Q: Which surface of the target, a bacterial inorganic diphosphatase, does this antibody Fv cover? These are the sequences I have.
Target: MKKNKKDSVDVVIETPKDCRNKYAWDEKEKVFRLKKILPLGSVFPFDFGFVPGTKGGDGDPLDVLVIMDEPAFPGCVLECRIVGVLKARQTERDKKTETNDRLIGVSVLSELYSDIEDINALSENILRQIEQFFVSYNQLAGKKFEPQGWAGAEEARKLIATART
Starting design, VH and VL: VH: QVQLQQSGPELVKPGASVKMSCKASGYDITIGYIGWVKQRTGQGLEWIGEIRADYDTTYYNEKFKDKATLTADKSSNTAYMQLSSLTSEDSAVYFCARRGLLAWSPFDYWGQGTTVTVSS VL: DIELTQSPASLSASVGETVTITCRASGNINGNLAWYQQKQGKSPQLLVYKASNLEDGVPSRFSGSGSGTQYSLKINSLQPEDFGSYYCQHRDDNSLVTFGGGTKLEIK

Computed backbone of the complex, before any changes:
Amino acid sequence: MKKNKKDSVDVVIETPKDCRNKYAWDEKEKVFRLKKILPLGSVFPFDFGFVPGTKGGDGDPLDVLVIMDEPAFPGCVLECRIVGVLKARQTERDKKTETNDRLIGVSVLSELYSDIEDINALSENILRQIEQFFVSYNQLAGKKFEPQGWAGAEEARKLIATART
Amino acid sequence: QVQLQQSGPELVKPGASVKMSCKASGYDITIGYIGWVKQRTGQGLEWIGEIRADYDTTYYNEKFKDKATLTADKSSNTAYMQLSSLTSEDSAVYFCARRGLLAWSPFDYWGQGTTVTVSS
Amino acid sequence: DIELTQSPASLSASVGETVTITCRASGNINGNLAWYQQKQGKSPQLLVYKASNLEDGVPSRFSGSGSGTQYSLKINSLQPEDFGSYYCQHRDDNSLVTFGGGTKLEIK
Repeated sequence: MKKNKKDSVDVVIETPKDCRNKYAWDEKEKVFRLKKILPLGSVFPFDFGFVPGTKGGDGDPLDVLVIMDEPAFPGCVLECRIVGVLKARQTERDKKTETNDRLIGVSVLSELYSDIEDINALSENILRQIEQFFVSYNQLAGKKFEPQGWAGAEEARKLIATART
Repeated sequence: QVQLQQSGPELVKPGASVKMSCKASGYDITIGYIGWVKQRTGQGLEWIGEIRADYDTTYYNEKFKDKATLTADKSSNTAYMQLSSLTSEDSAVYFCARRGLLAWSPFDYWGQGTTVTVSS
Repeated sequence: DIELTQSPASLSASVGETVTITCRASGNINGNLAWYQQKQGKSPQLLVYKASNLEDGVPSRFSGSGSGTQYSLKINSLQPEDFGSYYCQHRDDNSLVTFGGGTKLEIK
């Protein structure tokens, strides 16, 4: 299978797959901090991180959930094919609503997922479970995360291009 | 076989409320979205809103946010729309339709429509 | 908000003719457009999604095209069952759905 280098990006992993601990990069202190511990029985379903050199509407880099064979670790850089995006809005406790999209990537080195080029290749059951994770995760923080649908690789790449700094 | 079966016609007085149903068969309504569309006699289609049943999240056309209330009952695989404070402008056929999880997903299955007649 | 303008509003044609219906968006919609057919007294049925993708089971005489703000539905060699109304539809990034005003296709 030929890689298309033009279509991949680097993703810095913050929180590993299957982890209850949410880690996040602290830009001011240049360290990873434990930001939150998920409730018992809840873990990140896949590696979660960001695309460096991007800035979303909230001023932070774009978030990516990376489907992986095994968990990475905080600070690990993965070369990823971006295969889609979960379009979503998030309503804060003060009722302010903002765009809160989540990119979906696959490591270019993945053995199990090497044939996934677009979100359309993933089962709706997996997509639904990813949605349920983010809805539940945000609800426990007093936030309403509202999935609006999934878009494919082309739309996801446009989102990244728009967000490049 | 995916099917959406809507409740029967309604004849109602101005100022009243009406609640209509959209029962799904052949699939689980918690997968994807159920949308609602208004069509007045001889006129075009107008989107009212949609619901994601497994999260009870709703999205409304601003024009209808004070007119329509969308709900769902997962155990009966049924979506509902209630229209309040009815006027003659609300006399129409109302369709339910489903869409999948993709953002560009169109309405691929439609109910047969429920006719609401608001009589003076 | 995006507005969709369909033309013509009505159209008479004979069986065997080729017709084209257009949908113009008030701003760039990046191909996020669907086409529906509604026969008299029936619910709408999906024909085309994402501007040019034909829904399974729709005859190949139907085709969609366009980009940016200009979109078309073409029906080659009209059949008796093709008469009815046609609607374009767009869904924006905030899930807001807009329908065009419709095109009524009648037997000449």

A: It covers a helical face beside an exposed strand. The helices offer the target's Ile119, Leu127, Glu131, Gln132 and Val135, a mix of greasy and charged groups. The strand offers Glu146, Pro147, Gln148 and Trp150, partly through its backbone. VH makes most of the contacts. Residues are numbered straight along each chain. Both the structures and the outcomes here come from computation, not measurement, and may be mistaken.

Q: The starting design is the first parent. What if it takes VH Tyr33Phe, Tyr59Ser and Leu101Lys with VL Ser95Asp?

A: In the parent, the side chains of VH Tyr33 and Tyr59 hydrogen-bond to the backbone of the target's Pro147, and Tyr59 also lies against Gln148. VH Leu101 packs on Leu127 and pairs backbone to backbone with Trp150, while VL Ser95 only grazes Gln148. With all four edits, predicted binding is reduced. No dependable arrangement is predicted, so the new contacts are unknown. One likely factor is the charge that lysine brings to a greasy contact, but the edits can't be separated.

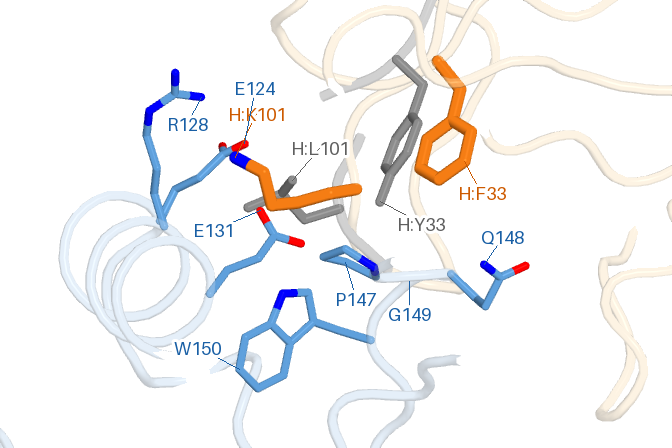
VH Tyr33Phe and Leu101Lys near the target's Pro147, Trp150 and Glu131, with old side chains gray, new ones orange and target residues blue. In every panel, a dashed line is a polar contact in that particular model; the text follows the consensus of the predictions, so the two can differ.

Q: The parent is unchanged, then. What about VH Tyr33Asp, Arg99Trp, Leu101Arg and Trp104Gln together?

A: Tyr33 and Leu101 have the roles just described. VH Arg99 makes only slight contact with the target's Gln148, and VH Trp104 rests on Gly152. This design ranks lower than the parent, and again its interface can't be modelled with confidence. Swapping tryptophan for glutamine probably gives up broad nonpolar surface, though any of the four edits could be responsible.

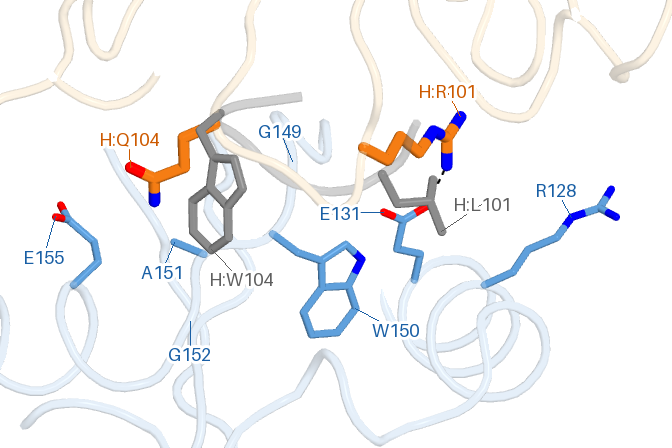
VH Leu101Arg and Trp104Gln near the target's Trp150, Ala151, Gly152 and Glu155.

Q: Now a single edit to that same parent: VL Asp93Lys. What is near that residue?

A: VL Asp93 sits at the edge of the interface, just reaching the target's Lys87. The edit is predicted to destabilize the complex. Where the lysine would settle is unclear, but it replaces a negative charge near Lys87 with a positive one, so repulsion is a reasonable inference.

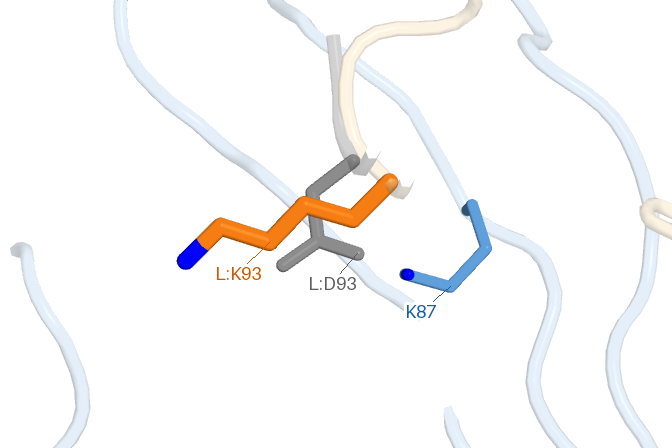
VL Asp93Lys beside the target's Lys87.

Q: Still from the starting design, how do VH Tyr33Leu and Arg99Tyr fare with VL Asn32Gln?

A: Tyr33 holds the Pro147 backbone, Arg99 brushes Gln148, and VL Asn32 has no steady contact with the target. The combination ranks lower, with no trustworthy new contacts to report. Leucine has no hydroxyl to replace tyrosine's hydrogen bond, which may contribute.

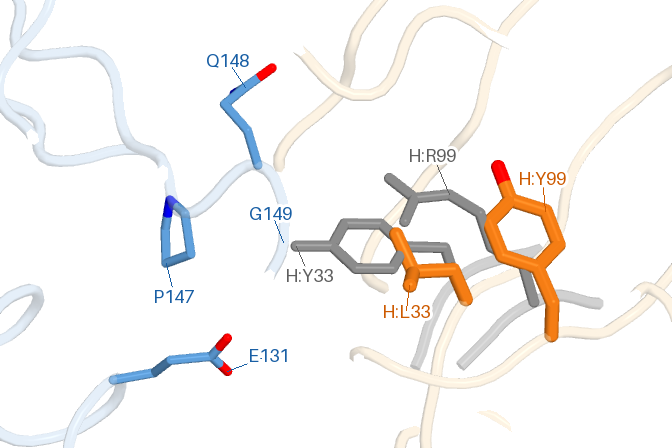
VH Tyr33Leu and Arg99Tyr near the target's Pro147, Gln148 and Gly149.

Q: And VH Tyr33Ile, Thr57Val and Arg99Gln with VL Asp93His?

A: The residue not yet discussed is VH Thr57, which packs against the target's Glu146. Predicted binding is reduced relative to the parent, and the new side chains have no settled positions. Isoleucine also lacks the hydroxyl, so losing the bond to Pro147 is again a plausible cause, but not an isolated one.

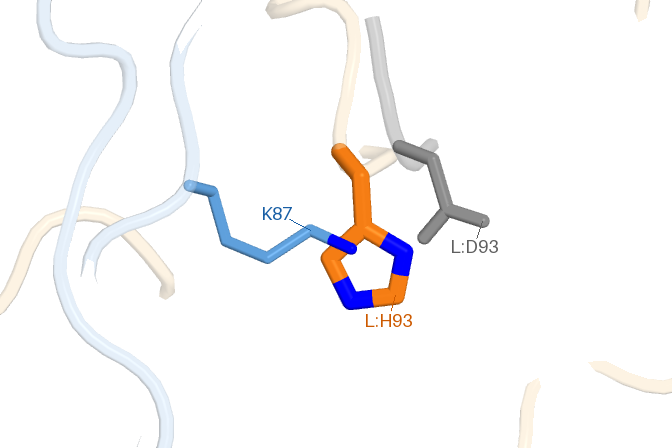
VL Asp93His beside the target's Lys87, with the variant laid onto the earlier design's pose.

Q: Suppose the parent instead takes VH Tyr59Ser and Leu101Asn with VL Ser95Thr?

A: These edits touch the Pro147 and Gln148 contacts of Tyr59, the Leu127 packing of Leu101 and the light graze of Ser95. The result ranks below the parent, without a reliable picture of its interface. Asparagine is polar where leucine meets another leucine, a poor match that may explain part of the loss.

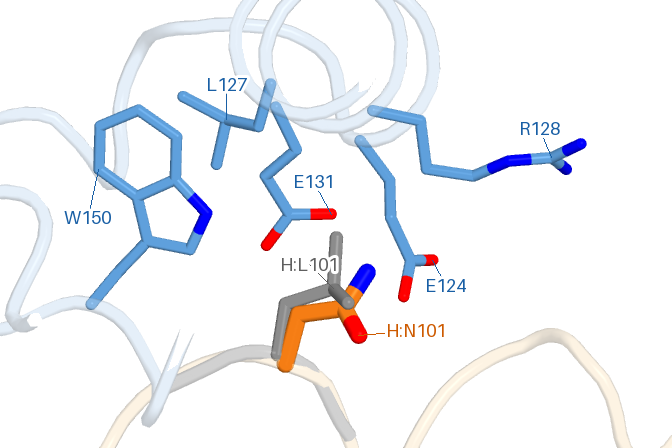
VH Leu101Asn near the target's Glu124, Leu127 and Trp150.

Q: What does VL Asp93Tyr do on its own? It is larger and aromatic.

A: The old aspartate has only its marginal contact with the target's Lys87. The edit lowers the ranking, and no firm contacts are predicted for the tyrosine. As with lysine, the negative charge near Lys87 is gone, which probably matters more than the added size.

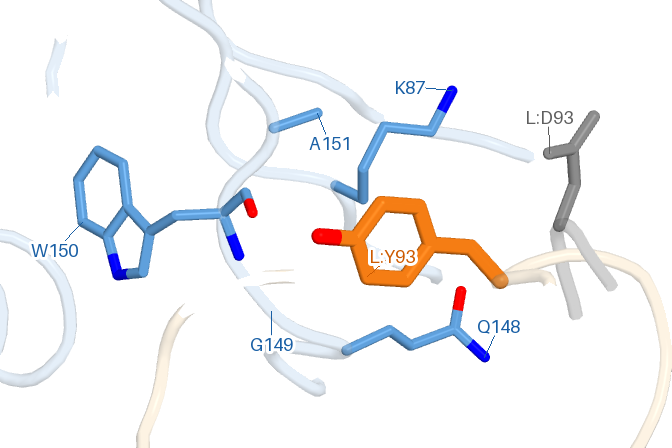
VL Asp93Tyr near the target's Lys87, Gln148 and Trp150.

Q: Next, VH Arg52His, Tyr55Arg and Arg99Leu with VL Ser95Asn, still on the starting design?

A: VH Arg52 forms a salt bridge with the target's Glu131. VH Tyr55 spreads over Glu131, Gln132, Val135 and Pro147. The four edits together are predicted to destabilize the complex, and the modelled interface is too uncertain to read. Histidine is often neutral, so it is likely a weaker partner for Glu131 than arginine.

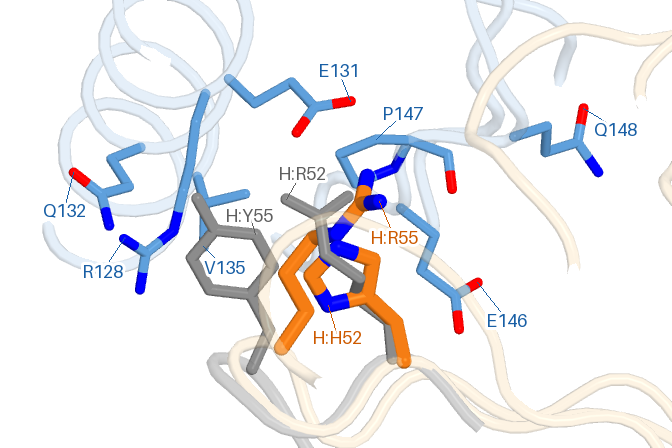
VH Arg52His and Tyr55Arg near the target's Glu131, Gln132, Val135 and Pro147, with the variant laid onto the earlier design's pose.

Q: Can position 52 be tested alone, with VH Arg52Tyr?

A: Yes. The edit removes the arginine that pairs with Glu131, and the design ranks lower than the parent. No confident contacts replace the old one. Tyrosine carries no positive charge, so the salt bridge can't form, and here no other edit shares the blame.

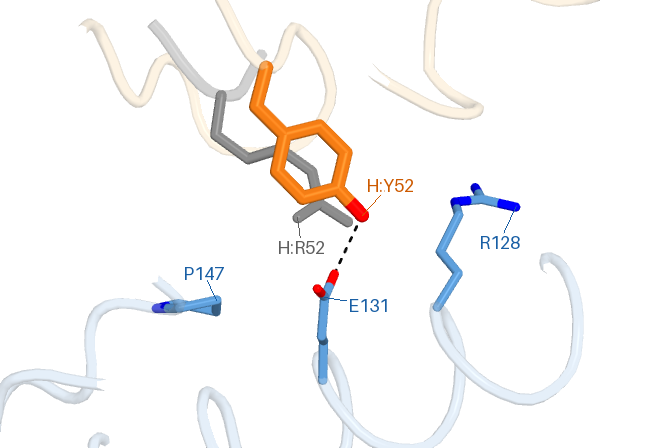
VH Arg52Tyr near the target's Glu131, Arg128 and Pro147.

Q: And VH Tyr55Thr alone?

A: The tyrosine covers four target residues, from Glu131 to Pro147. With threonine, predicted binding is reduced, and its placement stays unresolved. Threonine is small and not aromatic, so it probably can't cover the same surface.

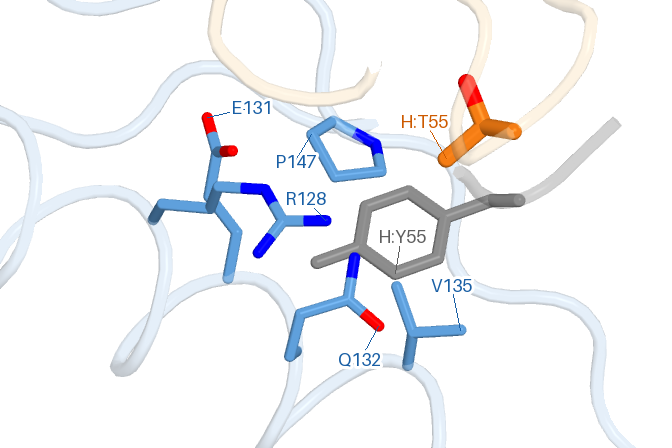
VH Tyr55Thr near the target's Glu131, Gln132, Val135 and Pro147.

Q: What about VH Ala103Asp, again a single edit to the starting design?

A: Ala103 pairs backbone to backbone with the target's Trp150, and its side chain adds little. Predicted binding is greatly improved, and this design becomes the parent. Asp103 keeps the backbone pairing, forms a salt bridge with Lys87, packs on Trp150 and hydrogen-bonds to its backbone through the side chain. Elsewhere VH Tyr55 gains a hydrogen bond to Glu131, while VH Tyr59 loses its packing on Gln148. The opposite charge facing Lys87 is the likeliest reason for the gain.

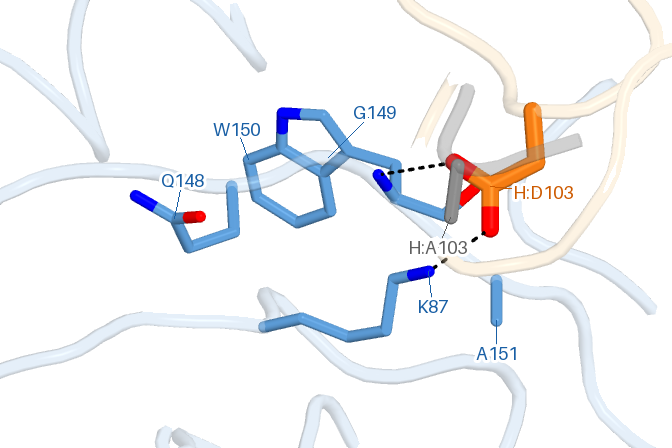
VH Ala103Asp near the target's Lys87, Trp150 and Gln148.

Q: With Asp103 carried forward, what do VH Trp104His and VL Gly31Asn, Asn32Tyr and Asp92Lys do?

A: In this parent, Trp104 packs on the target's Ile119, Ala151 and Gly152, while the three VL residues have no steady contact. The design ranks higher and becomes the parent, with all four edits kept. His104 just reaches Glu155, and the new VL side chains still touch nothing steadily. VH Thr30 gains a hydrogen bond to Arg128, and Asp103 now also packs on Gly149. The contacts at the edited positions don't explain the improvement.

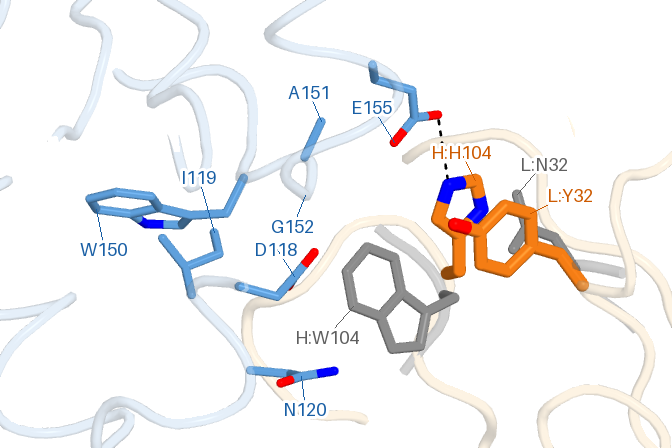
VH Trp104His and VL Asn32Tyr near the target's Ile119, Gly152 and Glu155.

Q: From there, how about VH Asp54Ser and His104Trp with VL Tyr32Ser?

A: VH Asp54 has a salt bridge with the target's Arg128 and a hydrogen bond to Gln132. His104 has its faint contact with Glu155, and VL Tyr32 has none. The combination is predicted to stabilize the complex further, so it becomes the parent. Ser54 keeps the bond to Gln132 but gives up the salt bridge. Trp104 packs on Ile119, Asn120, Ala151 and Gly152, and the backbone of VL Lys92 now hydrogen-bonds to Lys87. The regained nonpolar surface of tryptophan may help, but its share is not isolated.

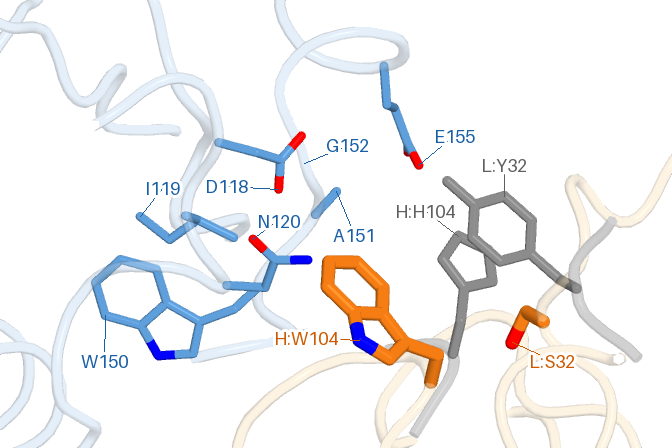
VH His104Trp and VL Tyr32Ser near the target's Ile119, Asn120, Ala151 and Gly152.

Q: And VH Ile31Lys, Tyr55Asn, Gly100Asn and Asp103Gln on this parent?

A: Ile31 packs on the target's Arg128 and hydrogen-bonds to it through its backbone. Tyr55 packs on Glu131, Gln132 and Val135, with a hydrogen bond to Glu131. Gly100 lies just within reach of Glu124, and Asp103 holds Lys87 and Trp150. Predicted binding is reduced by a large margin, and no convincing interface is modelled. Glutamine is uncharged and can't keep the salt bridge to Lys87, a probable contributor among four edits.

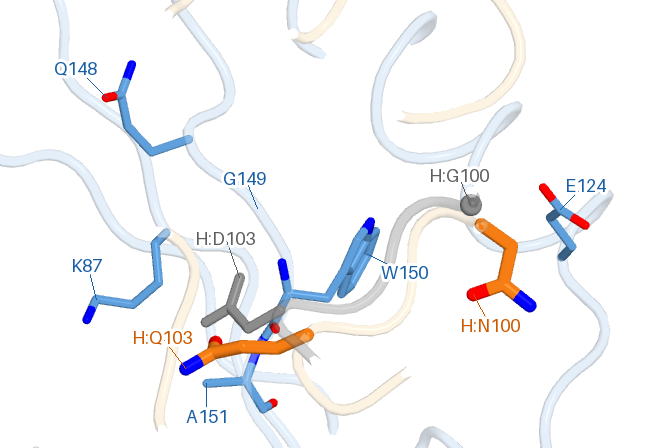
VH Gly100Asn and Asp103Gln near the target's Lys87, Glu124 and Trp150.

Q: Which design is best overall, then?

A: The parent of that comparison. Against the starting design it carries VH Asp54Ser and Ala103Asp with VL Gly31Asn, Asn32Ser and Asp92Lys; VH Trp104 is back to its original identity. It is predicted to rank far higher than the start.
Best design, VH and VL: VH: QVQLQQSGPELVKPGASVKMSCKASGYDITIGYIGWVKQRTGQGLEWIGEIRASYDTTYYNEKFKDKATLTADKSSNTAYMQLSSLTSEDSAVYFCARRGLLDWSPFDYWGQGTTVTVSS VL: DIELTQSPASLSASVGETVTITCRASGNINNSLAWYQQKQGKSPQLLVYKASNLEDGVPSRFSGSGSGTQYSLKINSLQPEDFGSYYCQHRKDNSLVTFGGGTKLEIK

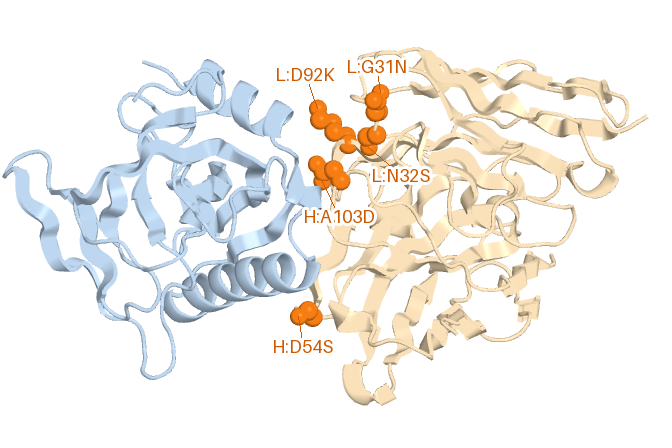
The whole complex, target pale blue and binder pale orange, with side chains that differ from the start as orange spheres.

Q: What does this target want from a binder?

A: The predictions favor a negative charge at VH 103, facing the target's Lys87 beside Trp150. Aspartate gives a large gain there by itself, despite a like charge nearby at Glu155. They also favor arginine at VH 52 for Glu131, and a broad aromatic at VH 55 over Glu131, Gln132 and Val135. Tyrosine at 52 and threonine at 55 each lower the ranking alone.

Other lessons are less certain. Tyrosines at VH 33 and 59 suit the Pro147 backbone, and a greasy leucine at VH 101 suits Leu127, but their replacements were only tried in combinations. Tryptophan at VH 104 covers Ile119 and Gly152 well, yet designs improve both when it leaves and when it returns, so its value is unsettled. At VL 93, lysine and tyrosine each do worse than aspartate in the starting design. VL Lys92 reaches Lys87 through its backbone, so that contact does not argue for a positive side chain.

What to avoid, on these predictions, is losing the charges that pair with Lys87 and Glu131, shrinking the aromatic at VH 55 and, more tentatively, putting polar or charged groups against Leu127.